The target is a tetratricopeptide repeat protein from an unclassified Streptomyces, possibly a single domain of it: TARNSLASSYRQAGRTREAITIEERVVADRERLLGGEHPHTLTARANLATSYWQAGRTEESIDLLEQVAADTERLLGGDHPSTLTARHNLATSYQQAGRTEESIDL

The starting binder is a 124-residue nanobody: QVQLVESVGGLVQPGDSLRLSCAASGPEFSKYSMAWFRQVPGKEREFVSHITSRGSTSYADSVEGRFTISRDSAKRTVYLQMNTLAPEDTAAYYCAAYRVGPFPPLFWEEYESWGQGTLVTVSS

Backbone model:
Amino acid sequence: TARNSLASSYRQAGRTREAITIEERVVADRERLLGGEHPHTLTARANLATSYWQAGRTEESIDLLEQVAADTERLLGGDHPSTLTARHNLATSYQQAGRTEESIDL
Amino acid sequence: QVQLVESVGGLVQPGDSLRLSCAASGPEFSKYSMAWFRQVPGKEREFVSHITSRGSTSYADSVEGRFTISRDSAKRTVYLQMNTLAPEDTAAYYCAAYRVGPFPPLFWEEYESWGQGTLVTVSS
Repeated sequence: TARNSLASSYRQAGRTREAITIEERVVADRERLLGGEHPHTLTARANLATSYWQAGRTEESIDLLEQVAADTERLLGGDHPSTLTARHNLATSYQQAGRTEESIDL
Repeated sequence: QVQLVESVGGLVQPGDSLRLSCAASGPEFSKYSMAWFRQVPGKEREFVSHITSRGSTSYADSVEGRFTISRDSAKRTVYLQMNTLAPEDTAAYYCAAYRVGPFPPLFWEEYESWGQGTLVTVSS
């Protein structure tokens, strides 16, 4: 949580490279310690996706958002509010990246 | 850190409308994404609606088409217009804020600031 809070502060300050460095380590550590479908791992991936997006690394962001949406649905079900948020975020990312056909299917 | 104050809720009849507001104080309102959550005693807080700092919106399926979120930068206020209210909408409604990025957090625990909550009761 301390590393996650620091990454959030860097992201809020526009220092996306620093946030990404921390968030990549947090994702790796949480995947190893908690597993890929744990809520804390999903949160870490979503944060990293946001940082990639802010850094202009759009394809890397979308790849993570796809993983998060699929895993959130598997963990919580298709009707869960977190799953709906994950799908919305993915659809928004497609739309803003000019991949409108993919956003419609969501 | 932004501080949030919700308007007074109310007791209404099924089918009624009610508008909640959430006034924000503190600097940097324009940098915050805002959300409404609701909570029935004994249950976890449930996402209702979200509006980004740019104005993009999202809604829980249970309220889509009936509720509308909006924001007014000049008044530093976010609104939730609730139409066609049903007893199932009875809950404490909370305004929340998150200051990062175009994507709302997945989980309610990730929001940074919360209002005190306001009760909306729809008669059964």

All structures and binding outcomes here are computer predictions, not measurements. Residues are numbered sequentially along each chain, not by an antibody scheme.

The nanobody lays its CDR3 loop across the target's helices. Binder F103 sits among target T50, W53, L65, N89, T92 and S93, while binder L106 nestles against target L42, A46, V68, T85 and A86. The loop's backbone forms hydrogen bonds to target S82 and N89. Outside the loop, binder S58 meets target H88, and binder D61 lies near the similarly charged target D79. Each step makes one or more swaps in the baseline, the best binder so far.

Problem 1. In CDR3, P102 rests on target W53, and L106 fills the site around target A46 and V68. How does P102M+L106D compare with the baseline in predicted affinity?

Solution. It falls short and is dropped. No reliable pose emerges. Burying aspartate's charge in a largely nonpolar site is a likely cost, though the two swaps cannot be judged separately.

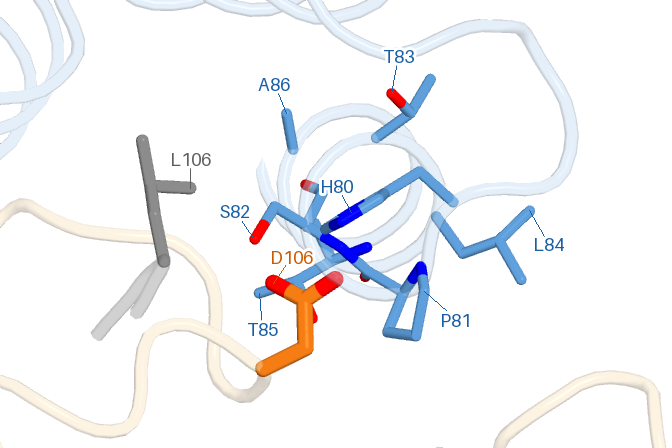
L106D laid onto the earlier pose near target S82, T85 and A86, with the old side chain gray, the new one orange and target residues blue. Each close-up shows one of several predicted models, with close polar atoms joined by dashes; the discussion ignores those that don't recur across predictions.

Problem 2. Binder P105, in CDR3, only grazes target T85. State how P105G alters the modelled interaction.

Solution. The interaction is diminished, so proline stays. The variant's placement is uncertain, and so small a contact hardly explains the loss. With these particular neighbors, proline's ring may help shape the loop.

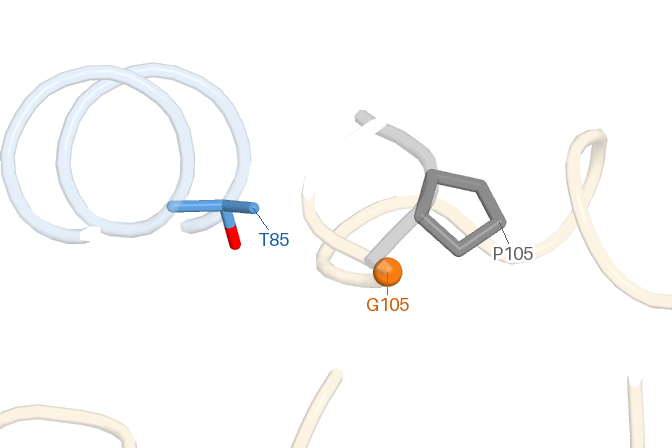
P105G laid onto the earlier pose beside target T85.

Problem 3. In CDR3, Y98 has no stable contact, and G101 brushes target T50 and Q54. How's predicted binding affected by Y98L+G101A?

Solution. Negatively, and neither swap is kept. There is no dependable pose to inspect. Alanine may restrict a turn that needs glycine, or the tyrosine may support the loop.

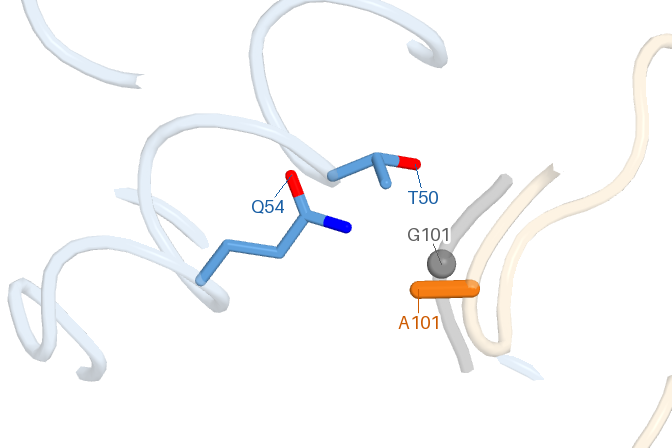
G101A with target T50 and Q54.

Problem 4. Binder R99, in CDR3, leans on target Q12 and hydrogen-bonds to it. How does R99L compare with the baseline in expected affinity?

Solution. It matches the baseline closely and is not adopted. Leucine makes no lasting contact, which suggests that the link to target Q12 contributes little.

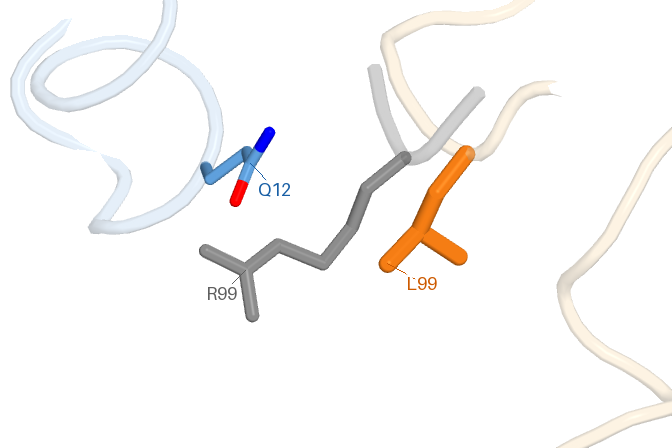
R99L with target Q12.

Problem 5. Binder F103 occupies the pocket that includes target W53 and L65. State how F103H alters the predicted interaction.

Solution. It is weakened, and phenylalanine remains. The variant cannot be placed with confidence. Histidine is smaller and more polar, so it probably suits these hydrophobic walls less well.

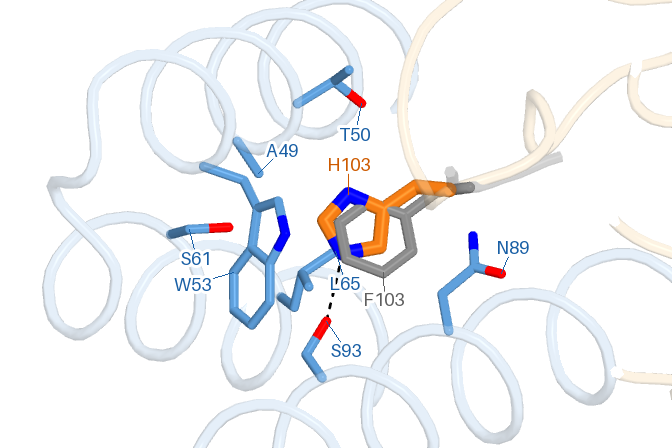
F103H among target T50, W53, L65, N89 and S93.

Problem 6. Binder G101 lightly meets target T50 and Q54, while binder L106 lies against target A46, V68 and A86. How's computed binding affected by G101N+L106S?

Solution. It suffers, and the baseline stands. No clear pose results. Serine may leave the nonpolar site underfilled, although losing glycine could also matter.

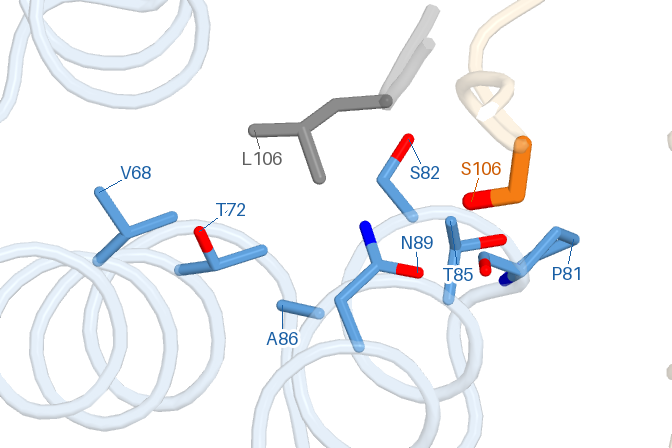
L106S laid onto the earlier pose near target V68, S82, T85 and A86.

Problem 7. In CDR3, R99 hydrogen-bonds to target Q12, and V100 touches target R11 and Q12. How does the predicted affinity of R99K+V100I compare with the baseline's?

Solution. It is about the same, so the baseline is unchanged. Binder K99 still touches target Q12 without the hydrogen bond, and binder I100 meets target R11 and T50. Both swaps preserve side-chain character, which may be why little changes.

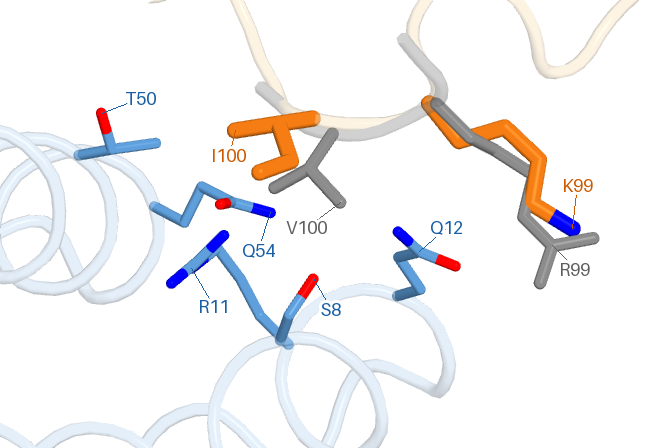
R99K+V100I with target R11, Q12 and T50.

Problem 8. Binder R54, in CDR2, has no persistent contact, and binder P102 rests on target W53. State how R54S+P102H alters the modelled interaction.

Solution. The interaction is enhanced, and both swaps enter the baseline. Binder H102 stays against target W53 and adds hydrogen bonds to target W53 and Q96, plus a backbone hydrogen bond to target Q54. Binder S54 finds no steady partner. Histidine's ability to both pack and bond is the likelier explanation, but neither swap is tested alone.

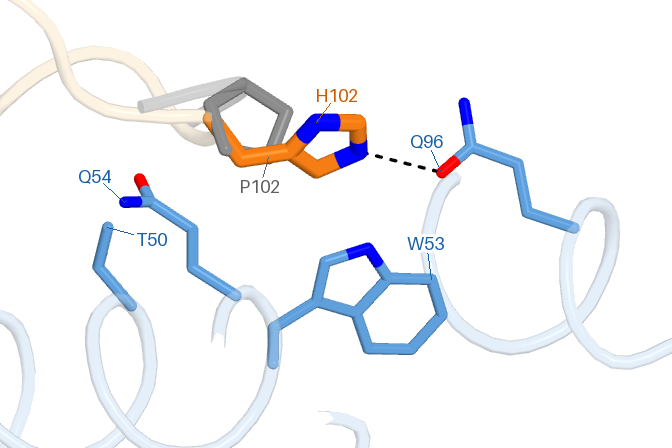
P102H with target W53, Q54 and Q96.

Problem 9. Binder F107, in CDR3, now lies against target P39 and S82. How's predicted binding affected by F107L?

Solution. Very negatively, and the swap is discarded. No trustworthy pose is found. Leucine is also hydrophobic, so the ring's size or flat shape may be what counts.

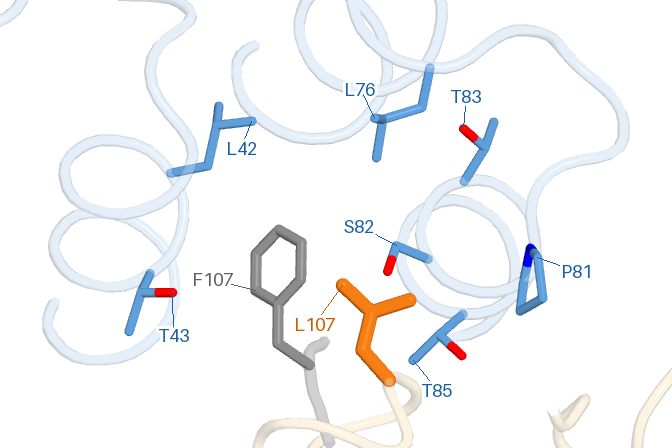
F107L laid onto the earlier pose near target L42, T43, L76 and S82.

Problem 10. Binder P105 skims target T85. Binder L106 contacts target A46, V68, T85 and A86, with a backbone hydrogen bond to target S82. How does P105I+L106I compare with the baseline in expected affinity?

Solution. It falls far short and is set aside. Its pose is unresolved. Adjacent isoleucines, both branched close to the backbone, may strain the loop, but neither can be blamed individually.

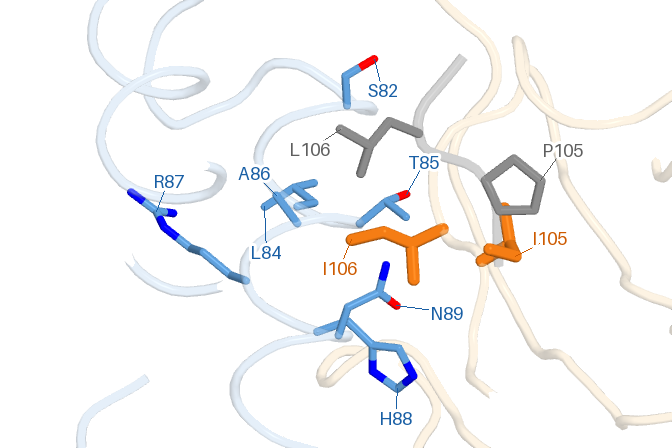
P105I+L106I laid onto the earlier pose near target S82, T85 and A86.

Problem 11. Binder S58, in CDR2, now hydrogen-bonds to target H88, and binder F107 touches target P39 and S82. State how S58D+F107Y alters the computed interaction.

Solution. It is greatly diminished, and both swaps are dropped. Without a reliable pose, the cause stays open: aspartate may disturb the bond to target H88, or tyrosine's hydroxyl may fit poorly.

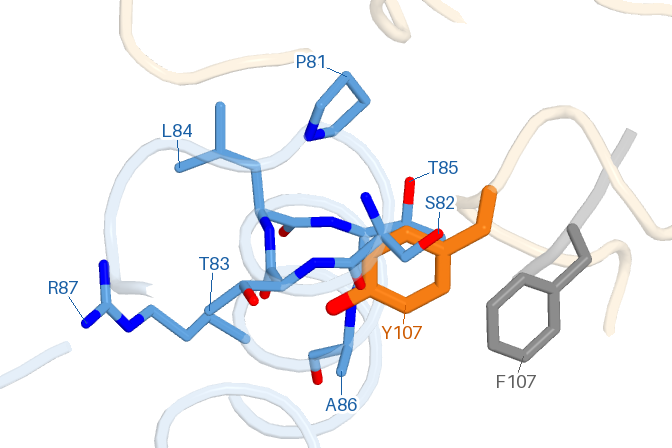
F107Y laid onto the earlier pose near target P81, S82 and T85.

Problem 12. Binder P104, in CDR3, touches target N89 and makes a backbone hydrogen bond to it. How's predicted binding affected by P104F?

Solution. Positively, and F104 joins the baseline. It keeps the backbone bond and lays its ring against target H88. The pose shifts: binder framework residue F47 reaches target P81, binder V100 reaches target T50, and binder D61 again nears target D79. Binder H102 loses its hydrogen bonds to target W53, Q54 and Q96. The added packing apparently outweighs those losses and the like-charge approach.

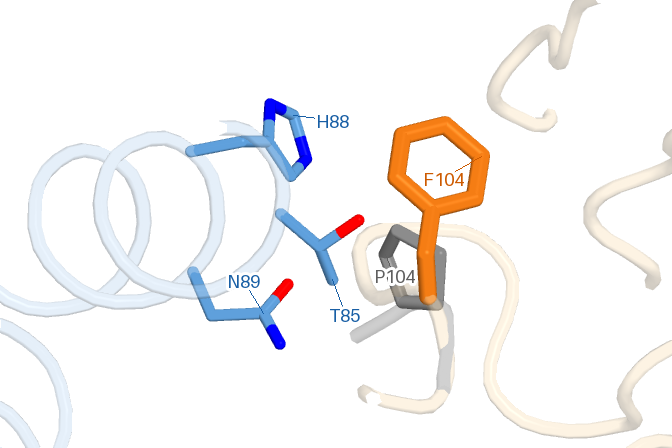
P104F with target T85, H88 and N89.

Problem 13. Binder F103 contacts target T50, W53, L65, N89 and T92, while binder F104 covers target H88. How does F103L+F104L compare with the baseline in predicted affinity?

Solution. It falls far below, so both rings stay. Binder L104 keeps the same partners, but L103 no longer reaches target W53 or T92. Binder V100 leaves target Q54, and binder H102 loses backbone bonds to target H88 and T92, although binder E110 gains a hydrogen bond to target T43. An underfilled pocket is plausible, but either swap could contribute.

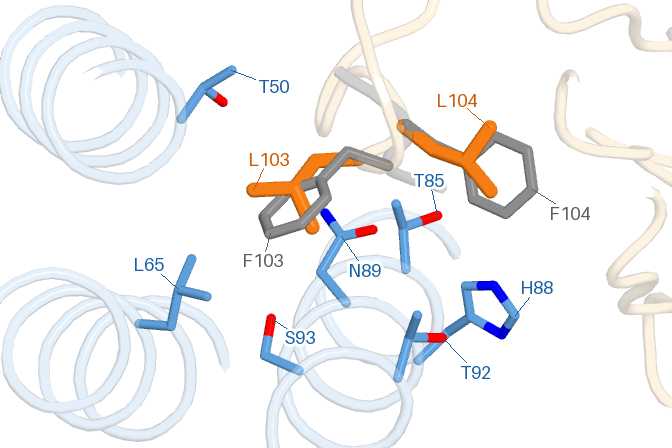
F103L+F104L with target T50, L65, H88, N89 and T92.

Problem 14. Binder F103 has target W53 and L65 as its hydrophobic neighbors. State how F103Y alters the modelled interaction.

Solution. It is sharply diminished, and the baseline holds. Tyrosine hydrogen-bonds to target S93 but loses target W53 and L65, while binder L106 loses target L42 and V68. Accommodating the hydroxyl seems to cost more in packing than the bond returns.

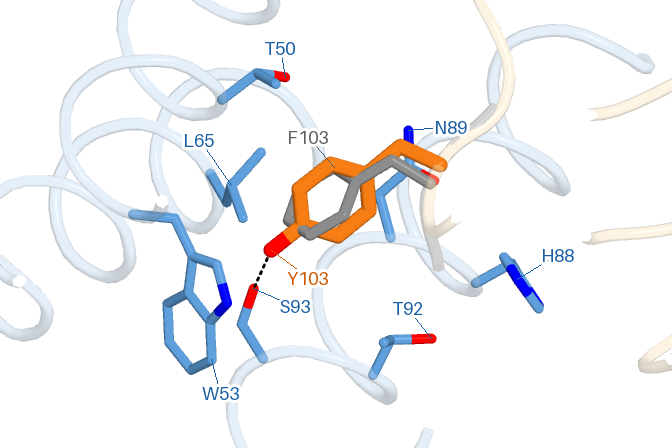
F103Y with target W53, L65, N89 and S93.

Problem 15. Binder V100 sits against target T50 and Q54, and binder F104 against target H88. How's expected binding affected by V100L+F104G?

Solution. It drops steeply, and neither swap is retained. Binder L100 only brushes target R11 and T50. Binder G104 keeps the backbone bond to target N89 but has no side chain to cover target H88. Lost packing at either position probably outweighs the hydrogen bonds gained from binder R99 and E110 to target Q12 and T43, respectively.

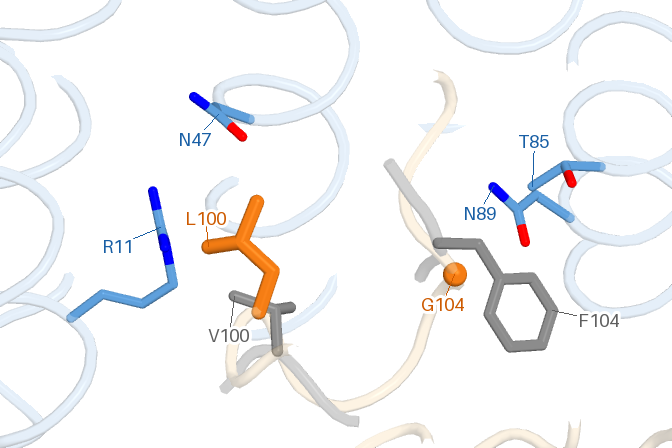
V100L+F104G, with the old binder laid onto the new pose, near target R11, N47, T85 and N89.

Problem 16. In CDR2, T52 and S56 both make glancing contact with target H88. How does T52I+S56K compare with the baseline in computed affinity?

Solution. It trails by a wide margin and is dropped. Binder I52 has no stable contact, and K56 still only grazes target H88. Binder E110 gains a hydrogen bond to target T43, but binder V100 leaves target Q54, and binder H102 loses its backbone bond to target H88. The local contacts do not explain so large a loss; CDR3 may be disturbed indirectly.

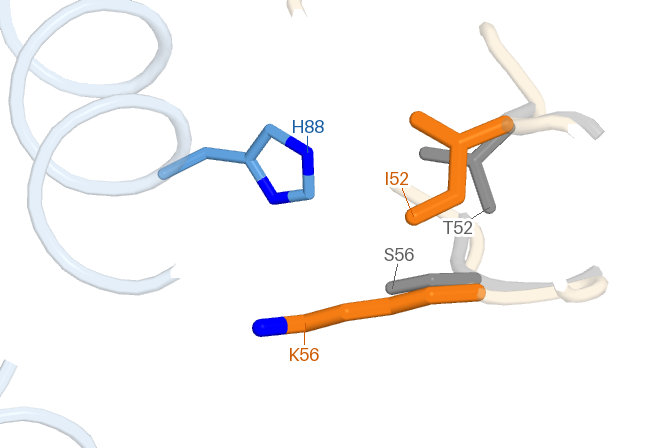
T52I+S56K with target H88.

Problem 17. Binder P105 just reaches target T85. Binder L106 contacts target L42, A46, V68 and A86, with a backbone bond to target S82. State how P105G+L106I alters the predicted interaction.

Solution. It is greatly enhanced, and the pair enters the baseline. Binder G105 still skims target T85. Binder I106 keeps the backbone bond and trades target L42 for packing against target S82 and T85. Binder Y98 now touches and hydrogen-bonds to target T50, and binder D61 moves clear of target D79. Binder R99 leaves target Q12 and nears the positive target R11, while binder H102 stops packing against target W53.

Both swaps appeared in earlier setbacks. Glycine may give the loop the freedom to seat isoleucine, though the baseline has also changed since those steps.

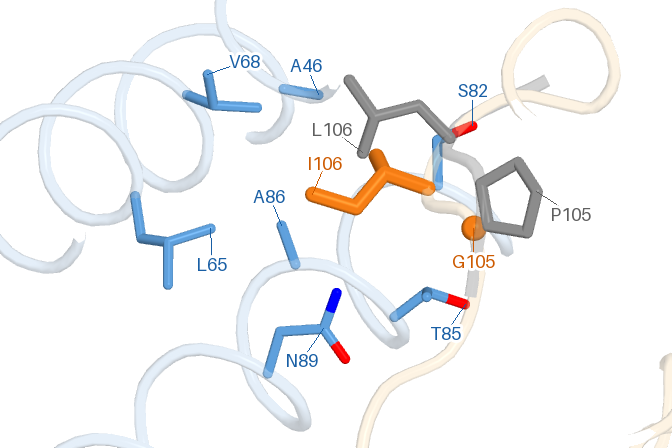
P105G+L106I with target A46, V68, S82, T85 and A86.

The best design overall carries R54S+P102H+P104F+P105G+L106I: QVQLVESVGGLVQPGDSLRLSCAASGPEFSKYSMAWFRQVPGKEREFVSHITSSGSTSYADSVEGRFTISRDSAKRTVYLQMNTLAPEDTAAYYCAAYRVGHFFGIFWEEYESWGQGTLVTVSS

It is predicted to bind far better than the starting nanobody, and its interface is modelled with confidence.

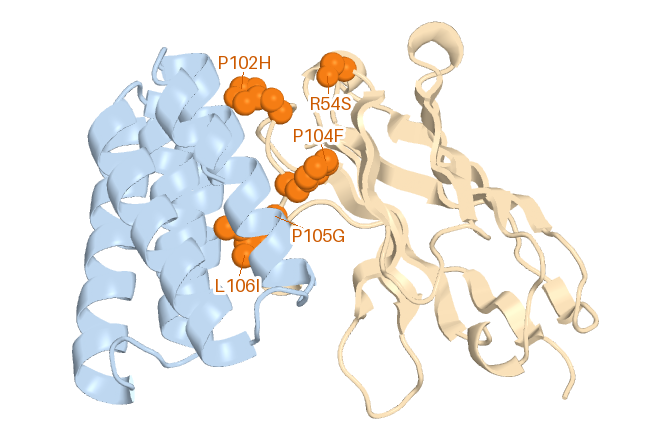
The whole final complex, with the target pale blue, the binder pale orange and side chains that differ from the start as orange spheres.

Against this target, the predictions favor a CDR3 with closely fitted hydrophobic side chains. Binder F103 fills the pocket at target W53 and L65, binder F104 covers target H88, and binder F107 lies against target L42, T43, A46, T72 and S82. Phenylalanine fares best among the residues tried at all three. The site at target A46, V68 and A86 suits a branched nonpolar residue at binder position 106, with the best result coming from isoleucine next to G105. Backbone hydrogen bonds to target S82 and N89 persist from start to finish.

Around that core, the favored design uses side chains that both pack and hydrogen-bond: binder H102 at target W53, T92 and Q96, and binder Y98 at target T50. Binder R99, replaceable early on, ends up bonded to target N47, S51 and Q54, and binder E112 forms a salt bridge with target R11, though no step tests these final contacts.

The predictions disfavor polar rings at binder position 103 and leucine at 107. On the less direct evidence of paired swaps, they also discourage small polar or charged residues at 106, replacing G101, adjacent isoleucines at 105 and 106, and added bulk or charge in CDR2 near target H88.